# Edits to a minibinder against a Fodinibius tetratricopeptide repeat protein

The target was a tetratricopeptide repeat-containing protein from Fodinibius, possibly a single domain of it.

Target sequence: MAVFEQDFLMRQVQYLTQLLQQIIFKKNNNKQSEAIREIENAFQRLTKEQPQKLNELSLEETIALFRHQGDFKSDLALAVADLLIEEAQMLSDKNYSRSQKAYQQALLLFKKTQNTASSAIPVNMEEKISVAENNITNSEQLNLIDQLTDEDG

Starting binder: QFDFNSPLYKDLDDETRSEFKELFDALFNGDFNDKQYEKLKKVEEKVKKQIEESAGENKEEVRQAYTPFENLFFVFDRYYKKNQ

The predicted pose of the binder on its target:
Amino acid sequence: MAVFEQDFLMRQVQYLTQLLQQIIFKKNNNKQSEAIREIENAFQRLTKEQPQKLNELSLEETIALFRHQGDFKSDLALAVADLLIEEAQMLSDKNYSRSQKAYQQALLLFKKTQNTASSAIPVNMEEKISVAENNITNSEQLNLIDQLTDEDG
Amino acid sequence: QFDFNSPLYKDLDDETRSEFKELFDALFNGDFNDKQYEKLKKVEEKVKKQIEESAGENKEEVRQAYTPFENLFFVFDRYYKKNQ
């Protein structure tokens, strides 16, 4: 077992979960512009080895970002997906295109986590999926998300 | 650092927040065992109950504020089961 790999993943998840806590607080206290910037900074760290930002990745590229040696990093994907939902909600009336992309990426990661995780699925996973699905208007993208999450290459 | 005393978690009593912090510390110190896993399941139940007892139409908003706790429950459960 790779002890250092597990410890690093746990620290990444801890960081993103702490960030989510701060983001929700700022969203509820009229600091949305600050919250959006902090999410984008965290995502930039996540994709620092990529030429593209997270919001510029295709859905296929988004899933691939969380794959390591054939394993899907469900814990990290879930943490990122929750941040994407918060960002999408805050962007909904500011930048519709980016908001839609964030909902699509979040739904993708929620469904992939659900289909990959065995018995350790968060209690509210169905509700998370419903929130994202209800905010995505493009049926072709919903079909693509189903295809990508049902198939694990 | 994760703030177990955040105003977001005002619907949890002090005991429940403290118990979760102890489990969090145990995990990161490498001391997470069967006894702490049993306690984790009890703490999860307490959190669900206290959220459900929060009033009325705020239930969805309150639940969303607790997403960070839910994520940590997921991580702890997966970590324990992986190391069985």

Nothing was measured, and every structure and binding effect described here was computed.

## Gln1→Met and Phe2→Gln

Gln1→Met with Phe2→Gln decreased predicted affinity. In the binder's N-terminal loop, Gln1 had made a backbone hydrogen bond to target Gln18, and Phe2 had rested on target Thr17. Losing the aromatic ring may have mattered, but the mutant could not be placed reliably. The starting design remained the parent.

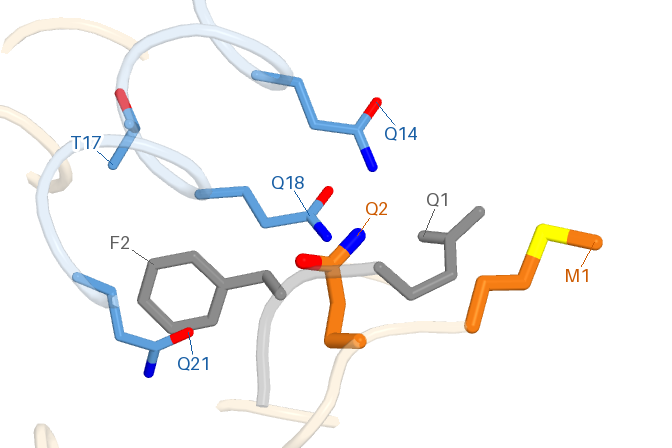
Gln1→Met and Phe2→Gln laid onto the parent's pose near target Gln14, Thr17, Gln18 and Gln21, with old side chains gray, new ones orange and target residues blue. Only one of the repeated predictions is pictured each time, with dashes for its possible hydrogen bonds; some don't hold up in repeat predictions, and the text doesn't count them.

## Asp3→Asn and Glu70→Thr

Predicted affinity was essentially unchanged by Asp3→Asn and Glu70→Thr. Loop residue 3 kept its hydrogen bond to target Gln21, as suits a bond made through the backbone. In binder helix 3, Thr70 exchanged glutamate's hydrogen bond to target Asn124 for contact with neighbouring Val123. Neither edit was kept.

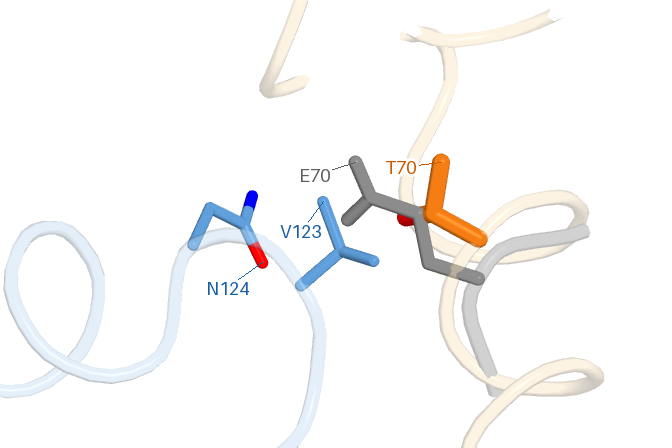
Glu70→Thr beside target Val123 and Asn124.

## Phe74→Ile and Lys81→Glu

With Phe74→Ile and Lys81→Glu, predicted binding stayed about level. Binder Phe74 had spanned target Ser74, Asp75, Leu78 and the Ala120–Pro122 loop, whereas Ile74 reached only Pro122. Position 81 made no lasting contact in either form. The ring's broad coverage seemed dispensable, and the parent stood.

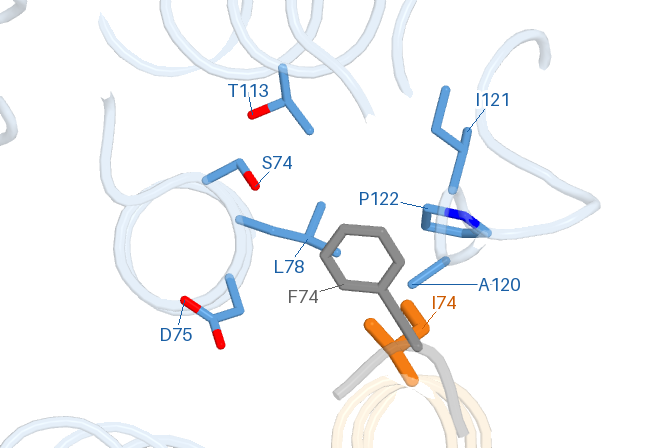
Phe74→Ile among target Ser74, Asp75, Leu78 and Pro122.

## Phe24→Leu and Phe28→Leu

The Phe24→Leu, Phe28→Leu mutant was predicted to bind more weakly and was dropped. Both helix 1 rings had lain against target Gln14, and Phe28 also against Met10. Leucine may have been too small to cover this surface, although the mutant's placement was too uncertain to tell.

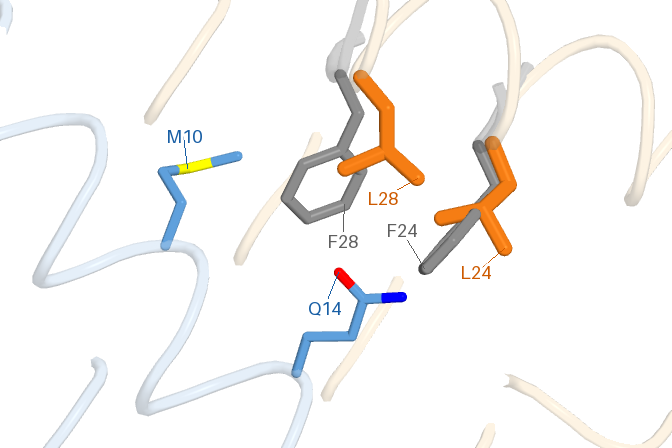
Phe24→Leu and Phe28→Leu facing target Met10 and Gln14.

## Phe2→Tyr and Phe74→Trp

Phe2→Tyr plus Phe74→Trp lowered predicted affinity. The edits enlarged the binder rings on target Thr17 and beside target Leu78 and Pro122. Crowding was possible at either site, but no dependable pose emerged, and the parent was retained.

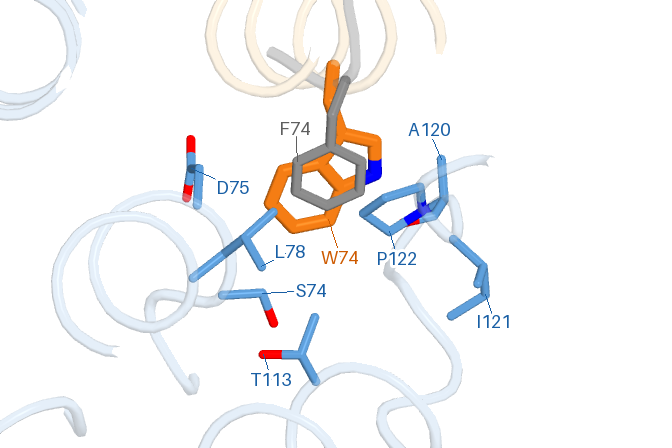
Phe74→Trp near target Asp75, Leu78 and Pro122.

## Glu70→Ser and Phe74→His

Predicted affinity increased with Glu70→Ser and Phe74→His. Binder Ser70 hydrogen-bonded to target Lys128, where glutamate had bonded to Asn124. His74 still touched target Leu78 and Pro122 and added hydrogen bonds to target Ser74 and Asp75, so a polar ring plausibly suited this partly polar site. Binder Arg63 also gained a salt bridge to target Glu86. The pair was carried forward as the new parent.

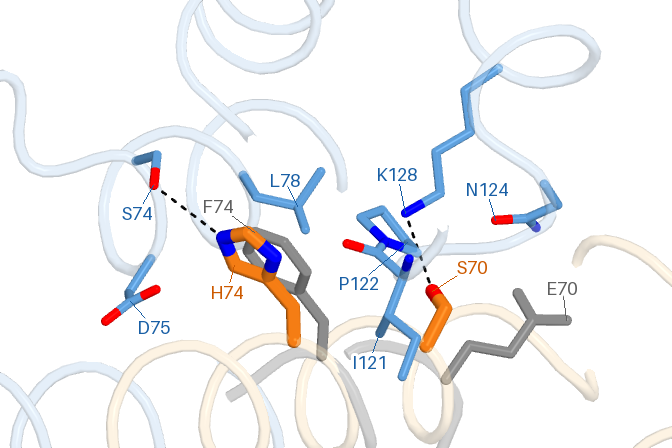
Glu70→Ser and Phe74→His with target Ser74, Asp75, Asn124 and Lys128.

## Asn71→Ile and Leu72→Met

Asn71→Ile with Leu72→Met was predicted to bind much more tightly. In binder helix 3, Asn71 had touched target Leu78 and hydrogen-bonded to Asp82 and Lys128. Ile71 gave up those bonds and nestled against target Leu78, Ala79 and Asp82, while Met72 kept leucine's contact with target Thr17. Nonpolar packing may have been worth more here than hydrogen bonds, though neither edit was tested alone. This mutant became the parent.

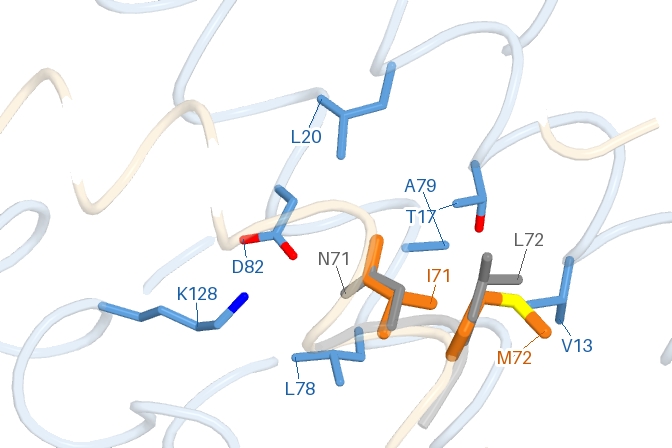
Asn71→Ile and Leu72→Met against target Thr17, Leu78, Ala79 and Asp82.

## Val75→Leu and Lys82→Arg

Val75→Leu and Lys82→Arg raised predicted affinity. The longer Leu75 kept valine's contacts with target Met10 and Asp75 and extended to Val13. Near the binder's C-terminus, Arg82 formed a salt bridge with target Asp75, where lysine had held no stable contact. Either could have helped, and both entered the parent.

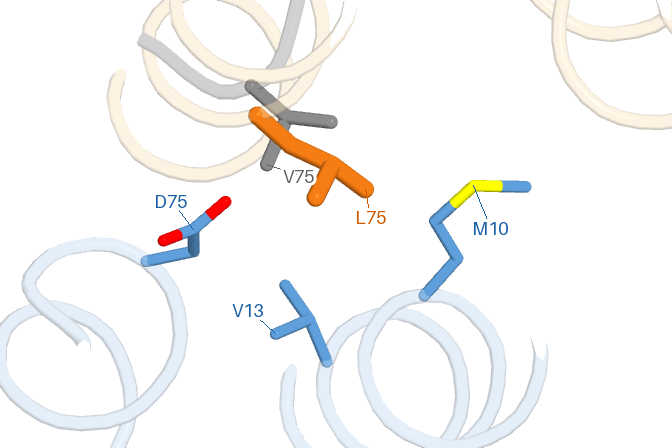
Val75→Leu against target Met10, Val13 and Asp75.

## Tyr9→Phe and Arg82→Thr

Predicted affinity fell sharply with Tyr9→Phe and Arg82→Thr. Lacking a hydroxyl, loop residue Phe9 lost tyrosine's hydrogen bond and packing with target Gln21. The short, neutral Thr82 lost the salt bridge to target Asp75. The binder shifted, perhaps because both polar anchors had gone, and the mutant was discarded.

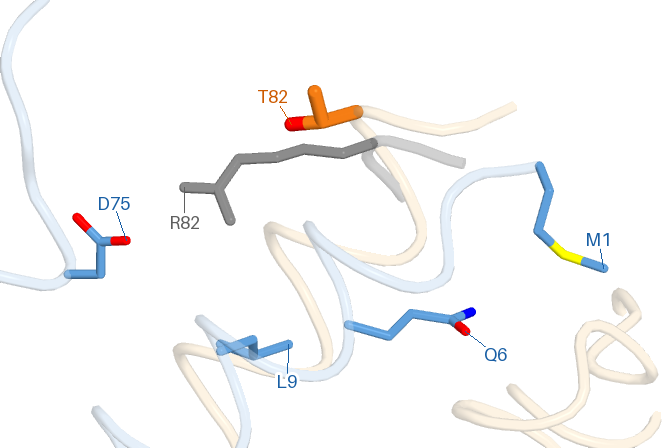
Arg82→Thr near target Gln6 and Asp75.

## Thr67→Val and Arg82→Leu

The mutant carrying Thr67→Val and Arg82→Leu was predicted to bind far more weakly. Binder Val67 touched target Leu20 and Asp82 as threonine had, but Leu82 could not pair with target Asp75. That salt bridge was again a likely loss, although binder Gln1 and Phe2 also lost contacts. The parent stayed.

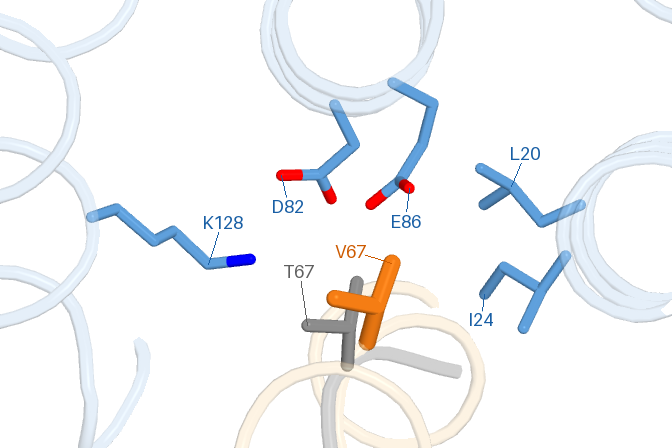
Thr67→Val beside target Leu20 and Asp82.

## Glu60→Arg and Leu75→Phe

Glu60→Arg with Leu75→Phe caused a large decrease in predicted affinity. Binder Glu60 had formed a salt bridge with target Lys27 and a hydrogen bond with Gln89, and arginine made neither. Phe75 kept leucine's contacts and added target Leu9, but the binder moved. Charge reversal or extra bulk could have been responsible, and neither edit was kept.

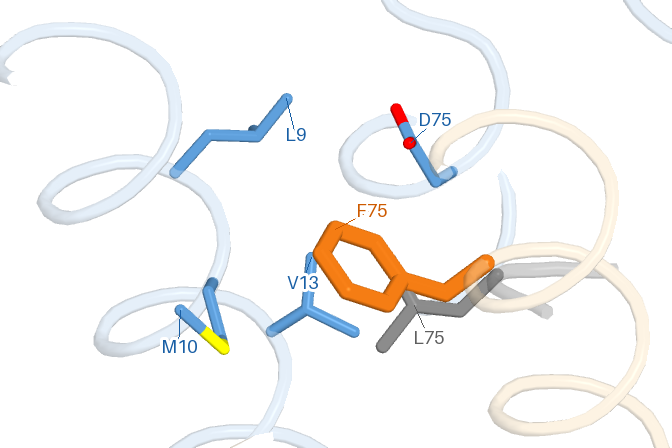
Leu75→Phe among target Leu9, Met10, Val13 and Asp75.

## Asp3→Gln and Lys48→Met

Asp3→Gln and Lys48→Met made little difference to predicted affinity. Before and after, binder residue 3 only grazed the target around Gln21, and residue 48, in helix 2, only brushed it around Asn124. Both seemed peripheral, and the parent was unchanged.

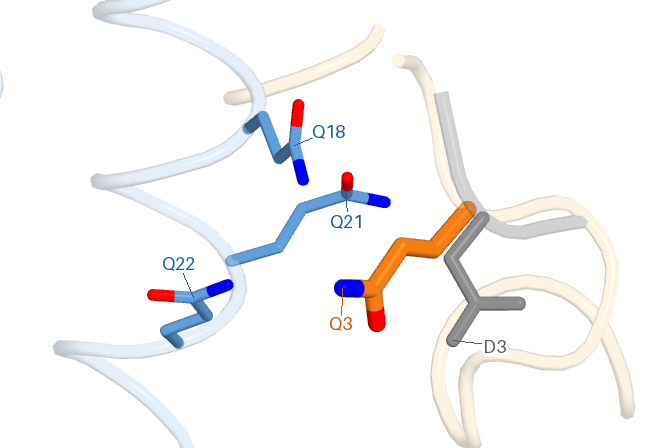
Asp3→Gln near target Gln18, Gln21 and Gln22.

## Tyr66→His and Leu75→Ile

Much weaker binding was predicted for Tyr66→His with Leu75→Ile. Binder Tyr66 had hydrogen-bonded to the backbone of target Pro122 and lain against Val123 and Asn124, all of which histidine lost. Ile75, branched nearer the backbone, kept target Met10 and Val13 but lost Asp75. Either loss might have caused the accompanying shift in pose, and the mutant was set aside.

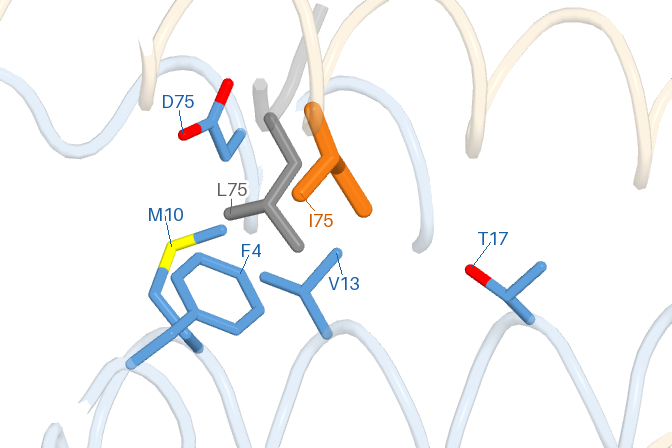
Leu75→Ile near target Met10, Val13 and Asp75.

## Glu60→Lys and Ser70→Asp

Glu60→Lys and Ser70→Asp greatly reduced predicted affinity. Binder Lys60 put a positive charge where glutamate had paired with target Lys27. Asp70 replaced a serine bonded to target Lys128, not far from the acidic target Asp82. Repulsion was plausible, but the modelled complex was too uncertain to show it. The parent was retained.

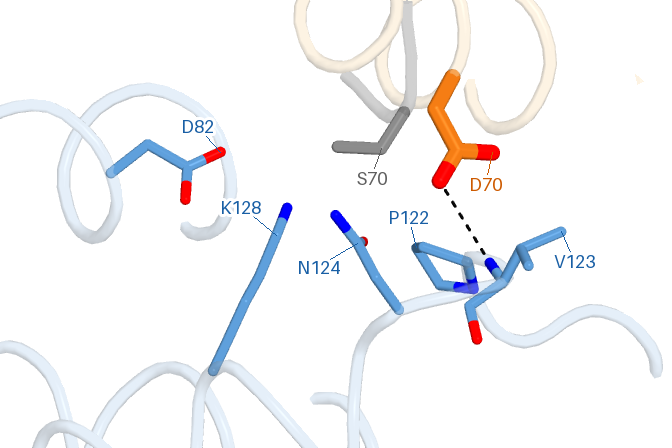
Ser70→Asp near target Asp82, Val123 and Lys128.

## Ser6→Leu and Phe24→Tyr

With Ser6→Leu and Phe24→Tyr, the binder was predicted to bind more tightly. Loop residue Ser6 had hardly reached target Gln21, whereas leucine lay against both Gln21 and Phe25. Tyr24 kept the ring's contact with target Gln14 and added a hydrogen bond to it. These gains apparently outweighed the lost hydrogen bonds from binder Gln1 and Tyr9, and the mutant became the parent.

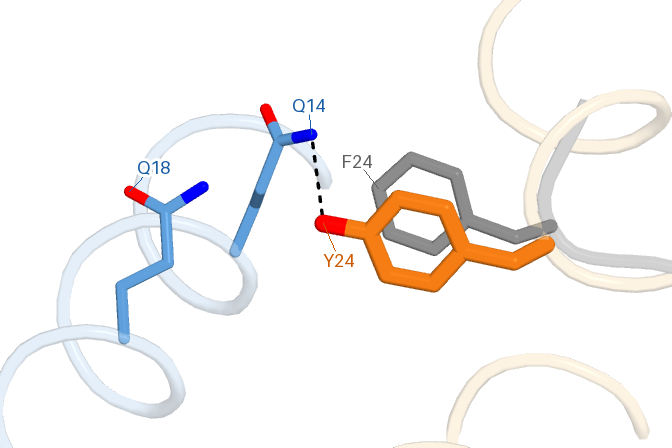
Phe24→Tyr beside target Gln14 and Gln18.

## Arg63→Leu and Thr67→Ile

Predicted affinity dropped steeply with Arg63→Leu and Thr67→Ile. Binder Arg63, though close to the like-charged target Lys27, had formed a salt bridge with target Glu86 and a hydrogen bond with Gln89, which leucine's side chain cannot do. Ile67 added bulk where threonine had met target Leu20 and Asp82. With no trustworthy pose, the cause remained open, and both edits were dropped.

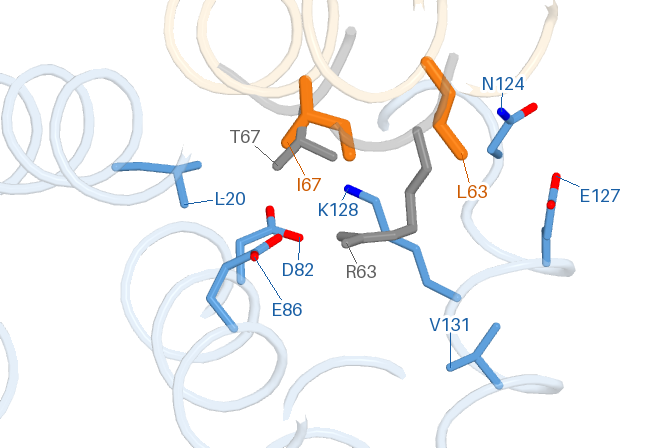
Arg63→Leu and Thr67→Ile near target Leu20, Asp82 and Glu86.

## Leu75→Arg and Lys81→Thr

Leu75→Arg plus Lys81→Thr was predicted to bind much more weakly. Binder Arg75 gained a salt bridge to target Asp75 but placed its charge beside nonpolar Leu9, Met10 and Val13. Meanwhile, binder Arg82 switched from target Asp75 to Asp71, suggesting that the arginines competed. Thr81 lost only faint contacts with target Ser119 and Ala120. The parent stood.

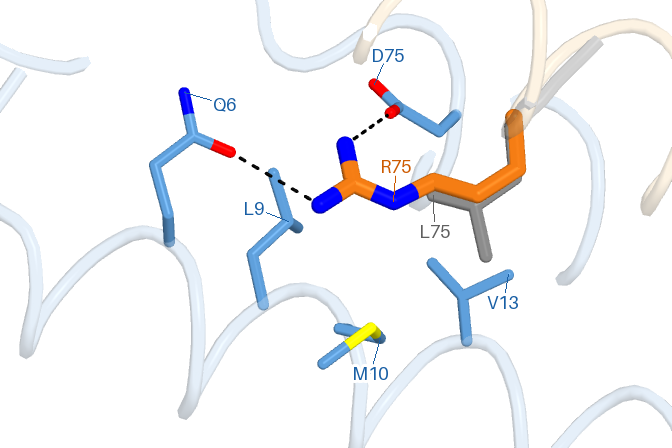
Leu75→Arg among target Leu9, Met10, Val13 and Asp75.

## Tyr66→Leu and Asp77→Ala

Tyr66→Leu and Asp77→Ala left predicted affinity about where it was. Binder Leu66 preserved the contact with target Asn124, and Ala77 traded a hydrogen bond to target Ser119 for contact with Ala120. This target loop seemed to accept the nonpolar replacements, but the mutant was not adopted.

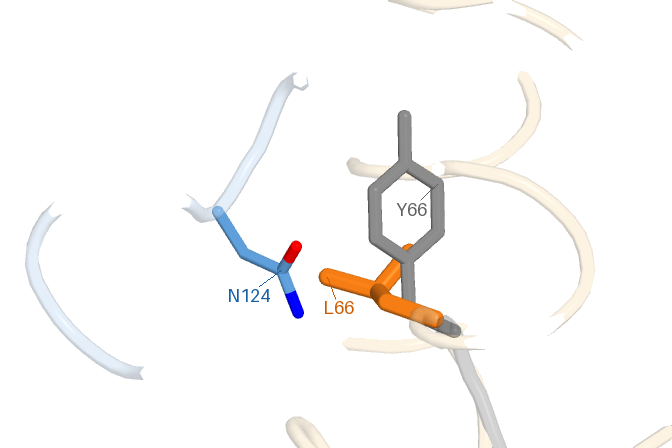
Tyr66→Leu beside target Asn124.

## The final design

The best design carried Ser6→Leu, Phe24→Tyr, Glu70→Ser, Asn71→Ile, Leu72→Met, Phe74→His, Val75→Leu and Lys82→Arg. It was predicted to bind far more tightly than the starting binder, with a confidently modelled interface.

Final binder: QFDFNLPLYKDLDDETRSEFKELYDALFNGDFNDKQYEKLKKVEEKVKKQIEESAGENKEEVRQAYTPFSIMFHLFDRYYKRNQ

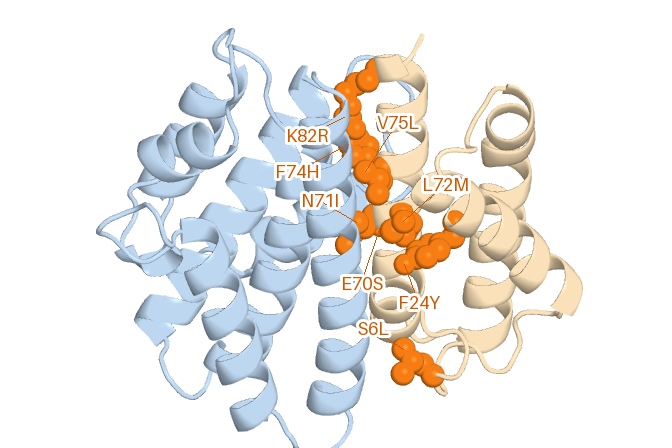
The final complex, with the target pale blue, the binder pale orange and side chains that differ from the start as orange spheres.

## What the predictions favored

Because edits came in pairs, preferences at single positions remained inferences. Binder helix 3 carried most of the interface. At its centre, the predictions favored medium-sized nonpolar side chains: Ile71 on target Leu78 and Ala79, Met72 on target Thr17, and Leu75 on target Val13. Mutants with phenylalanine, isoleucine or arginine at binder position 75 all fared much worse.

Around this core, the predictions favored matched polar partners: binder Glu60 for target Lys27, Arg63 for target Glu86, Ser70 for target Lys128, His74 for target Ser74, and Arg82 for target Asp75. Outside helix 3, they favored aromatic binder residues 24 and 28 over target Gln14 and Met10, with Phe2 and Leu6 covering target Thr17, Gln21 and Phe25.

On the binder, the changes to avoid were a positive charge at 60, loss of arginine at 63 or 82, and leucines at 24 and 28 together. Replacing Phe2 or Thr67, or introducing Phe9, His66, Asp70 or Trp74, also accompanied weaker predicted binding. Binder positions 3, 48 and 77 appeared tolerant of the edits tried.